The target was a Tox-REase-7 domain-containing protein from Skermanella stibiiresistens. Its binding site was a largely hydrophobic patch of strands, bordered by a helix and loops.

Target sequence: MTVSLNKRFGDAFEAAALSAIRSVVKKTRSYSHALRRITYPDARTDTFLAEVKSGAEVTLTPQIAAQLSIAKEEGLLYYLVVNMQTQVAPEVLARISSHAPSGAEGVAKGMVVRFETSSGKFFRY

Starting antibody Fv: VH: QVQLKESGPGLVAPSQSLSITCTVSGFSLFFFEVNWVRQPPGKGLEWLGMIFQLADTAYNSALKSRLSISKDNSKSQVFLKMNSLHTDDTARYYCARLSRSPESYWGQGTTLTVSS VL: DIQMTQSPASLSASVGETVTITCRASGNGKINVAWYQQKQGKSPQLLVYYASKLLDGVPSRFSGSGSGTQYSLKINSLQPEDFGSYYCQHYKYYRVTFGGGTKLEIK

Here is the predicted structure of the unmutated complex.
């Protein structure tokens, strides 16, 4: 039951965070046909890419590294959205805070933010 | 639904400063930039500047020395300040999300009259 | 900064005519161009984005075209509700520029 509860809690967090971000985006679908046929957390706009993680710790995974690379190449901001208790590894914080898409040199274009489900509000990490 | 609403003083004397507040709802200032645009009576649209997600700013080069844009993410507010007002600054002032995609949202605007 | 030279500044046309409004960019390279309609006393409304993509709900008599430094908005079979002002807009990551506008009057 622990796995099922963690999955349900994580899915609810992701849905709430994505809803709070995506005030005008259409229902969930893959806009990134070139990336894969997998459905992503769908906070992808023409200006940013966002990843939602609800676990206790976020480390530098191949997924996050690939997303940062794609955001750099495509001129997008990058967001990592975590819950109020999540710990983000220092190397992930460093990679995101130093993210600068092509054409935006000298301006940091990545951010780690916390999302509080109970209030629907975002905070700085 | 996305909304932006401007609130300002309406009437200001020359040489004074303008402060206008844009209150937003339906989206978070952590994820979206906000632009300021003005329109003098009977004239065209003039972009003033913008504030980015990390609070860095960009300004219209001709007005840069007189402009300051700031925000408070927790209050969902963006602030425009303009110093050394002239009668030529009389205009309707808008805050807007301007986009490279179909997501374009404008406030109703607020009128500023600069007159003695 | 990229300058957007929009012409004509004003235009009178009859219902049923076809009109074309142009914008020329001063810079080089790829730019993002949008077209807006503004009716008297209202906020601007987006018609076209990415130079040629029509916003959902905009009548098909509107079309945008162009690339490089030259862009156009065309209105086929002009209708009375098309009266108003039109603006092209260029935007980059750090800059937004509007054209000078075109006031369209229906005769």
């Amino acid at each position: 039951m622990t796995v099922s509860l963690n999955k349900r809690f994580g899915d609810a967090f992701e849905a709430a965070a994505l809803s709070a971000i995506r005030s005008v985006v259409k229902k969930t679908r893959s806009y990134s046909h070139a990336l894969r046929r997998i459905t992503y957390p769908d906070a992808r706009t023409d200006t940013f890419l966002a990843e939602v993680k609800s676990g206790a710790e976020v480390t530098l995974t191949p997924q996050i590294a690939a997303q940062l690379s794609i955001a750099k190449e495509e001129g997008l901001l990058y967001y990592l959205v975590v819950n109020m208790q999540t710990q983000v590894a220092p190397e992930v914080l460093a990679r995101i805070s130093s993210h600068a898409p092509s054409g935006a040199e000298g301006v940091a274009k990545g951010m780690v933010v916390r999302f509080e489900t109970s209030s629907g509000k975002f905070f700085r990490y | 639904q996305v909304q932006l609403k401007e609130s300002g003083p309406g009437l200001v004397a020359p040489s004074q400063s303008l402060s206008i507040t844009c209150t937003v709802s339906g989206f978070s200032l952590f994820f979206f930039e906000v632009n300021w645009v003005r329109q003098p009576p009977g004239k065209g649209l003039e972009w003033l500047g913008m504030i980015f997600q990390l609070a860095d700013t960009a300004y219209n080069s001709a007005l840069k020395s007189r402009l300051s844009i700031s925000k408070d993410n927790s209050k969902s507010q963006v602030f425009l300040k303009m110093n050394s007002l002239h009668t030529d600054d009389t205009a309707r002032y808008y805050c807007a999300r301007l986009s490279r995609s179909p997501e374009s949202y404008w406030g109703q605007g607020t009128t500023l009259t600069v007159s003695s | 900064d990229i300058q957007m030279t929009q012409s004509p500044a004003s235009l009178s046309a009859s219902v049923g005519e076809t009109v074309t409004i142009t914008c020329r960019a001063s810079g080089n390279g790829k730019i993002n161009v949008a077209w807006y309609q503004q009716k008297q006393g209202k906020s601007p409304q987006l018609l076209v984005y990415y130079a040629s993509k029509l916003l959902d709900g905009v009548p098909s008599r509107f079309s945008g075209s162009g690339s490089g430094t030259q862009y156009s908005l065309k209105i086929n079979s002009l209708q009375p509700e098309d009266f108003g002002s039109y603006y092209c807009q260029h935007y980059k990551y750090y800059r937004v520029t509007f054209g000078g506008g075109t006031k369209l009057e229906i005769k």

All structures and binding effects here were predicted by computation, and none was measured. Binder residues are marked heavy or light and numbered sequentially along each chain. Each step changed the parent sequence, meaning the best design up to that point.

At the start, heavy F31 lay against target I21, F48, Y79, V81 and F122, while heavy F30 covered target M111, V113 and F122 through R124. Heavy Q53, L54 and D56 reached the area around target L77 and K109, and heavy CDR3 met target D46.

## Step 1: heavy F30Y/R100P

Modeling suggested that, upon heavy F30Y/R100P, the binder lost affinity. Heavy Y30 contacted only target F122, while the proline gave up the arginine's hydrogen bonds to target D46. Neighboring heavy S101 lost its backbone bond to that aspartate too. Proline restricts the backbone and has no amide hydrogen, so it may have unsettled the loop.

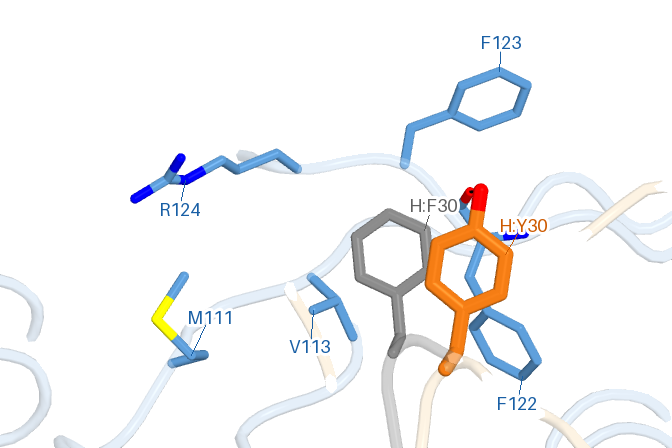
Heavy F30Y near target M111, F122 and R124, with the old side chain gray, the new one orange and target residues blue. Throughout, dashed lines are the polar contacts of just the one model drawn; the description keeps to bonds found in a majority of the models.

## Step 2: heavy F30Y/F32Y/E33R

For heavy F30Y/F32Y/E33R, predicted binding moved upward, and this variant became the parent sequence. Heavy Y30 kept the phenylalanine's contacts and added a hydrogen bond to the backbone of target R124. Heavy Y32 still met target F48, and now also packed against I21 and bonded to the I21 and R22 backbone. Heavy R33 only grazed target T47.

The two hydroxyls plausibly helped by pairing with backbone groups beside the hydrophobic patch, although no change was isolated. The gain came despite loss of the salt bridge between heavy D56 and target K109.

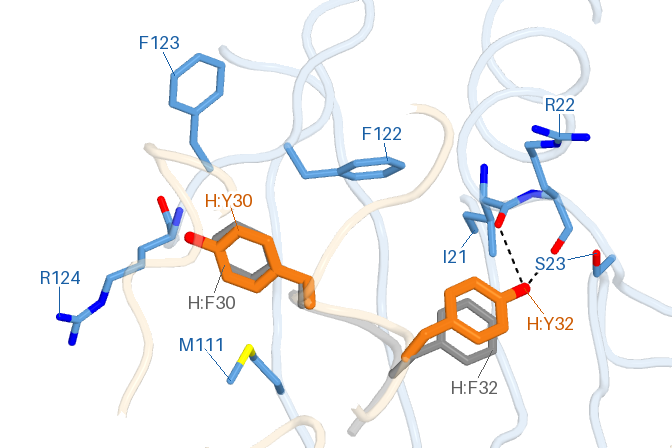
Heavy F30Y/F32Y with target I21, R22, F122 and R124.

## Step 3: heavy F31D/R100L

Heavy F31D/R100L, compared with the parent sequence, was predicted to reduce affinity sharply. No reliable pose emerged. Heavy F31 had been nestled among five hydrophobic target residues, where an aspartate's charge would be costly to bury. Heavy R100 only brushed target D46 in this parent, making its replacement the less likely cause.

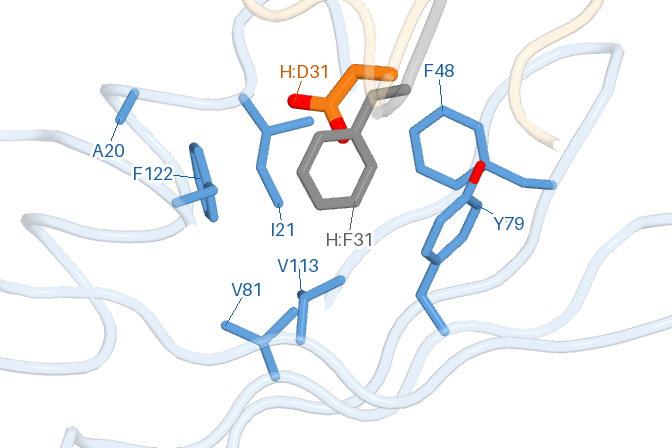
Heavy F31D, laid onto the earlier pose, among target I21, F48, Y79 and F122.

## Step 4: heavy F31L/R33G/S99W

The takeaway for heavy F31L/R33G/S99W was that computed binding deteriorated badly. The binder could not be placed with confidence. Leucine is hydrophobic but may not replace a flat ring among target F48, Y79 and F122. Heavy R33 and S99 had made only glancing contacts, though a flexible glycine or bulky tryptophan could have distorted their loops.

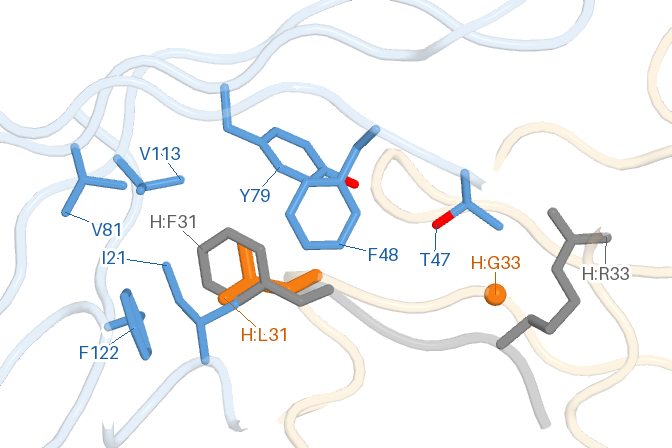
Heavy F31L/R33G with target T47, F48, Y79 and F122.

## Step 5: heavy F31V/Y32E

The heavy F31V/Y32E variant was expected to leave the binder far less able to bind. Its pose was uncertain. Valine has much less reach than phenylalanine, and glutamate removed the ring and hydroxyl that had engaged target I21 and R22. Two adjacent anchors were probably weakened together.

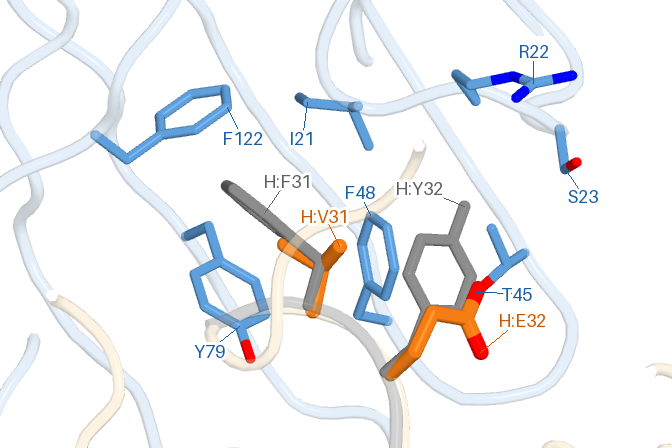
Heavy F31V/Y32E, overlaid on the earlier pose, with target I21, R22, F48 and Y79.

## Step 6: heavy A58N and light K92D

Modeling suggested that the binder gained affinity with heavy A58N and light K92D, and both were carried forward. Heavy position 58 had no stable target contact before or after, and light position 92 merely lost a faint touch with target E105. Elsewhere, heavy L54 added packing against target S98 and G110, and heavy D56 regained its salt bridge with target K109. The benefit may have come indirectly through the seating of heavy CDR2, as the changed residues' own contacts did not explain it.

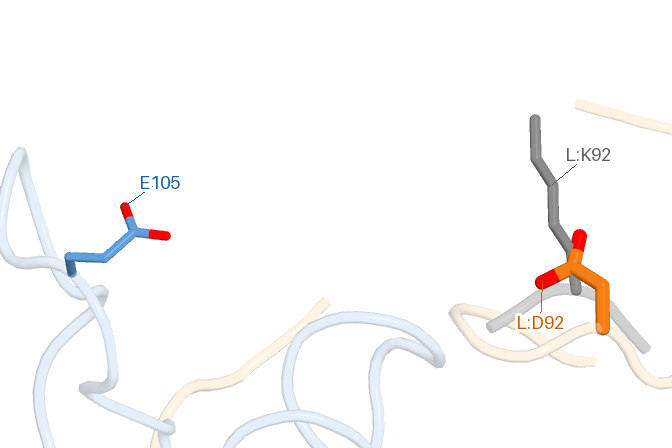
Light K92D with target E105.

## Step 7: heavy Q53F/R97A

With heavy Q53F/R97A, the predicted direction of binding was steeply downward. There was no dependable pose to inspect. Heavy Q53 had rested on target L77 and Y79 while hydrogen bonding to T47, a bond that a phenylalanine side chain cannot make. Heavy R97 had scarcely reached target S23, but may have supported heavy CDR3 from its base.

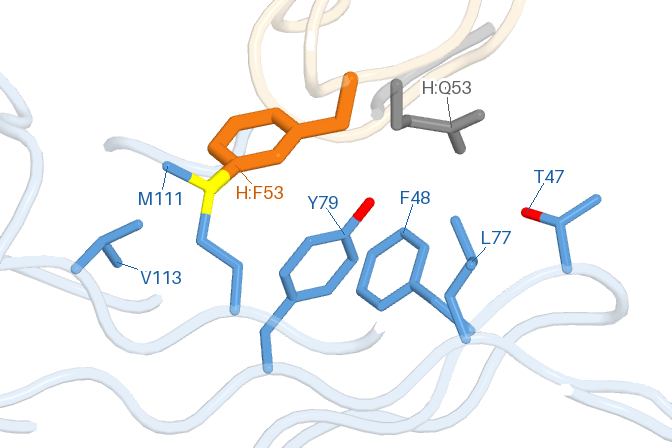
Heavy Q53F with target T47, L77 and Y79.

## Step 8: heavy F31I and light Y93I

Against the parent sequence, heavy F31I with light Y93I was predicted to cut affinity greatly. The complex had no convincing arrangement. Light Y93 had only skimmed target T47 and G75, which pointed to heavy F31 as the larger loss. Isoleucine branches close to the backbone and probably fitted poorly in the space the ring had filled.

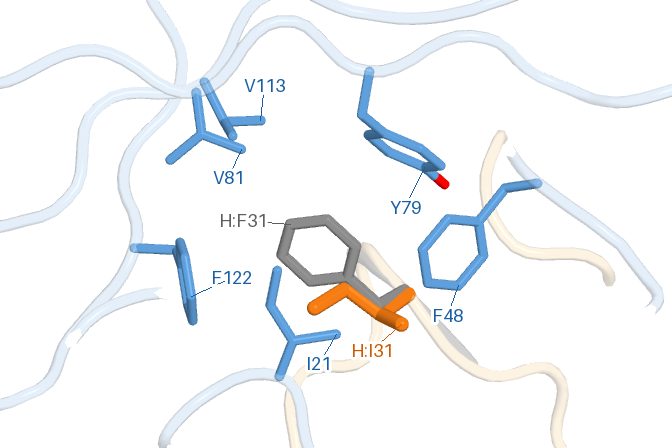
Heavy F31I, placed on the earlier pose, among target I21, F48, V81 and F122.

## Step 9: heavy S28D/Y32R

For heavy S28D/Y32R, the upshot was much poorer modeled binding. Heavy D28 touched target F122 as the serine had. Heavy R32 kept a hydrogen bond to the backbone of target I21, but lost the packing there and the bond to target R22. Heavy F31 also lost target V81, and heavy E103 its bond to target S23. A flexible, charged side chain seemed a poor substitute for the ring, though the aspartate may have contributed.

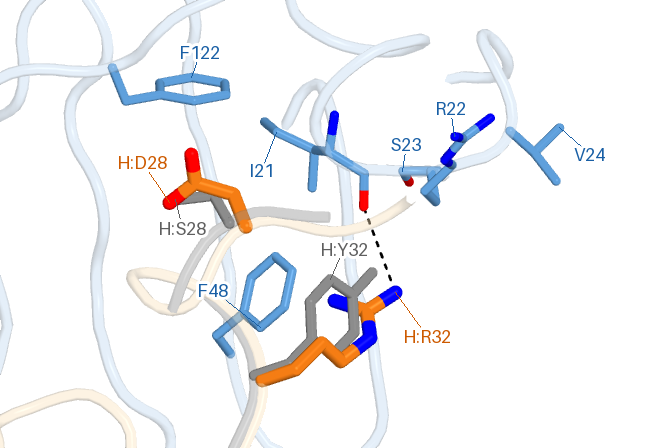
Heavy S28D/Y32R with target I21, R22 and F122.

## Step 10: heavy A55G/R100P and light R95T

Heavy A55G/R100P with light R95T was expected to leave the binder less able to bind. In this parent, heavy R100 made both a salt bridge with target D46 and a hydrogen bond to its backbone, whereas proline hardly reached it. The other two positions had no lasting target contact in either form, so the lost polar pairing was the simplest explanation.

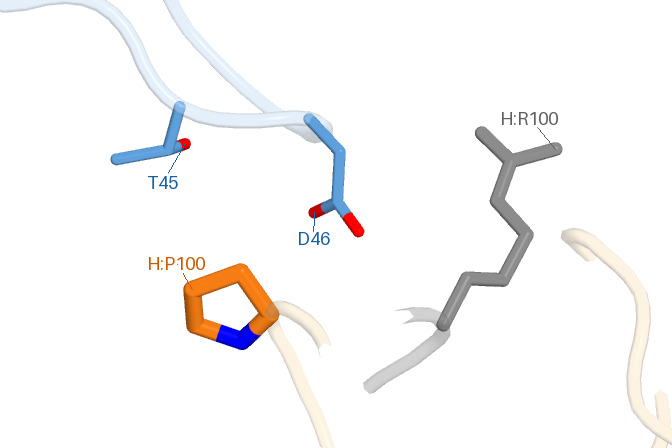
Heavy R100P near target T45 and D46, with the old binder laid onto the new pose.

## Step 11: heavy S28G/F31I/R100Y

Modeling suggested a large loss of affinity upon heavy S28G/F31I/R100Y. No trustworthy pose was found. The changes removed a serine that had touched target F122, the ring in the hydrophobic patch and the charge paired with target D46. Any could have mattered, although heavy F31I had accompanied a similar result in step 8.

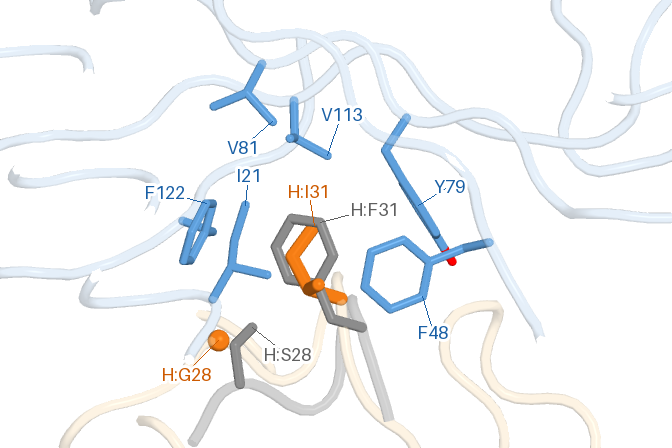
Heavy S28G/F31I with target I21, F48, Y79 and F122.

## Step 12: heavy Y32E/Q53Y/S99N

Heavy Y32E/Q53Y/S99N sent predicted binding far downward. The pose shifted, and heavy E32 left target I21 and R22 for T47 and F48. Heavy Y53 lost the bond to target T47 but gained packing on S98, G110 and M111 and a bond to the G110 backbone. Heavy N99 lay against target T47.

Meanwhile, heavy G26 and Y30 lost their backbone bonds to target R22 and Y79, respectively, and heavy S28 came off target F122. The new contacts apparently could not make up for disturbing heavy CDR1.

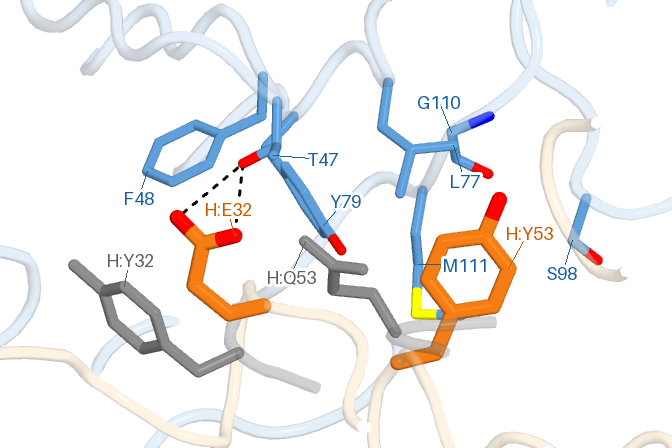
Heavy Y32E/Q53Y with target T47, F48, Y79 and G110.

## Step 13: heavy Y30Q/L54V

Relative to the parent sequence, heavy Y30Q/L54V was predicted to lower affinity severely. Heavy Q30 retained the backbone bond to target Y79, but packed only on target F122 and lost the bond to R124. Heavy V54 kept target S98 and M111 while losing L77, K109 and G110. Both smaller side chains probably left too much hydrophobic surface uncovered.

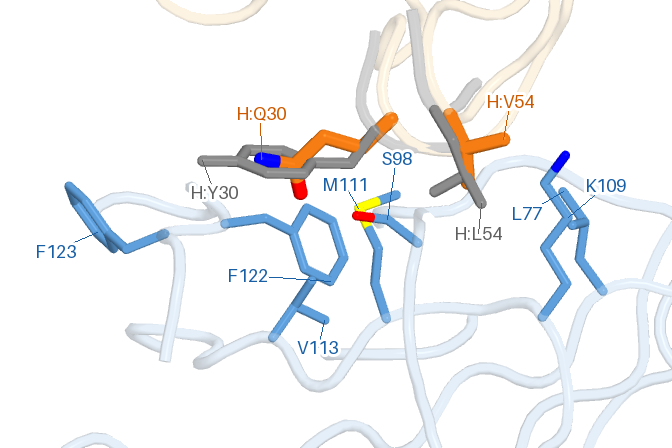
Heavy Y30Q/L54V with target L77, S98, M111 and F122.

## Step 14: heavy Y30D/L54I

The result for heavy Y30D/L54I was that computed binding deteriorated greatly. The pose remained unresolved. Aspartate put a short, charged group where a ring had covered target M111, V113 and F122, a likely mismatch. Isoleucine was the milder change, but its different branching could have disrupted packing around target K109 and M111.

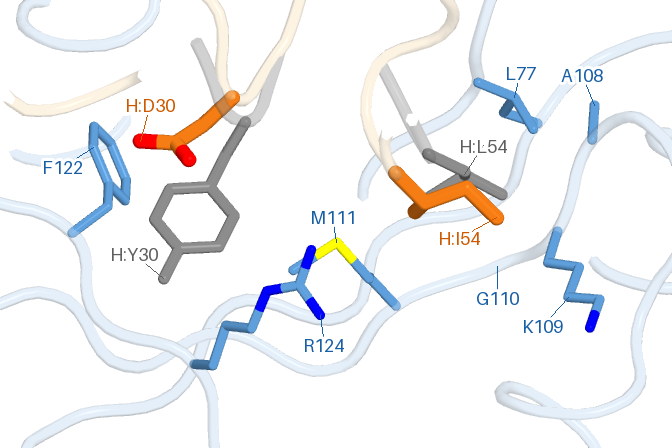
Heavy Y30D/L54I with target K109, M111, F122 and R124.

## Step 15: heavy Y30K and light Y93W

The variant with heavy Y30K and light Y93W was expected to be far less able to bind. It gave no credible pose. Lysine has length but lacks the broad face that tyrosine had laid on the target's strands. That loss seemed the likelier cause, although tryptophan might have crowded the edge near target T47 and G75.

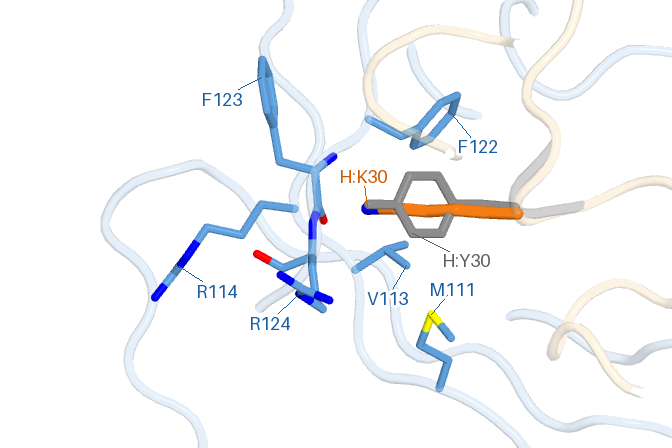
Heavy Y30K, superimposed on the earlier pose, with target M111, V113, F122 and R124.

## Step 16: heavy Y30I/Q53K/L54N

Modeling suggested that, upon heavy Y30I/Q53K/L54N, the binder lost a great deal of affinity. Its placement was unreliable. Isoleucine removed the ring and the hydroxyl that had reached target R124, lysine brought charge beside target L77 and Y79, and asparagine made a packing residue near target M111 polar. Each was plausibly harmful, but their effects could not be separated.

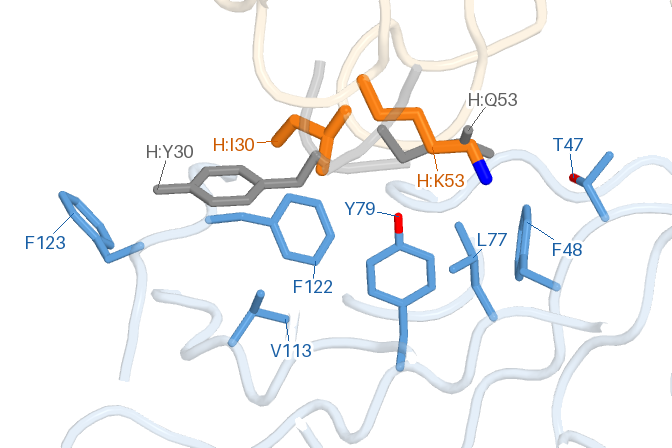
Heavy Y30I/Q53K with target T47, L77, Y79 and F122.

## The resulting design

The best design came from step 6 and carried heavy F30Y/F32Y/E33R/A58N with light K92D. Its predicted binding was far better than that of the starting Fv, and its interface was modeled with moderate confidence.

Final sequence: VH: QVQLKESGPGLVAPSQSLSITCTVSGFSLYFYRVNWVRQPPGKGLEWLGMIFQLADTNYNSALKSRLSISKDNSKSQVFLKMNSLHTDDTARYYCARLSRSPESYWGQGTTLTVSS VL: DIQMTQSPASLSASVGETVTITCRASGNGKINVAWYQQKQGKSPQLLVYYASKLLDGVPSRFSGSGSGTQYSLKINSLQPEDFGSYYCQHYDYYRVTFGGGTKLEIK

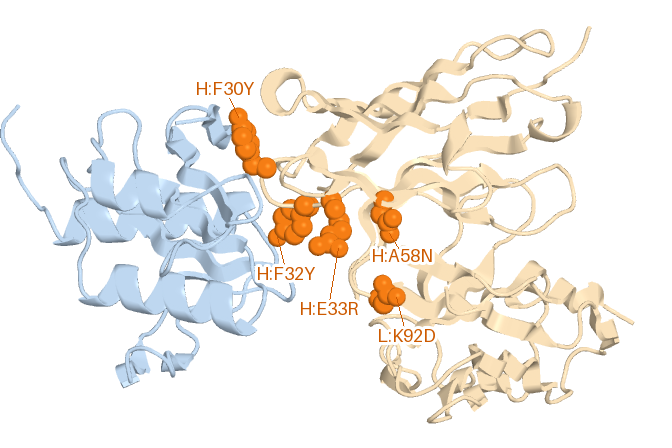
The whole final complex, with the target pale blue, the binder pale orange and side chains that differ from the start as orange spheres.

## What the target wanted

The predictions favored three consecutive aromatic residues in heavy CDR1. Heavy F31 filled the hydrophobic patch around target F48, Y79 and F122. On either side, heavy Y30 and Y32 combined ring packing with hydrogen bonds to the target backbone, the first at R124 and the second at I21 and R22.

Around that core, they favored glutamine at heavy 53 to bond with target T47, leucine at heavy 54 to cover target L77 and M111, and complementary charges at the rim, with heavy D56 facing target K109 and heavy R100 facing target D46.

Changes always came in groups, so the lessons for single positions were inferences. On that basis, the things to avoid were nonaromatic residues at heavy 30 through 32, even hydrophobic ones at 30 and 31, proline at heavy 100, and extra contacts gained at the cost of unseating heavy CDR1.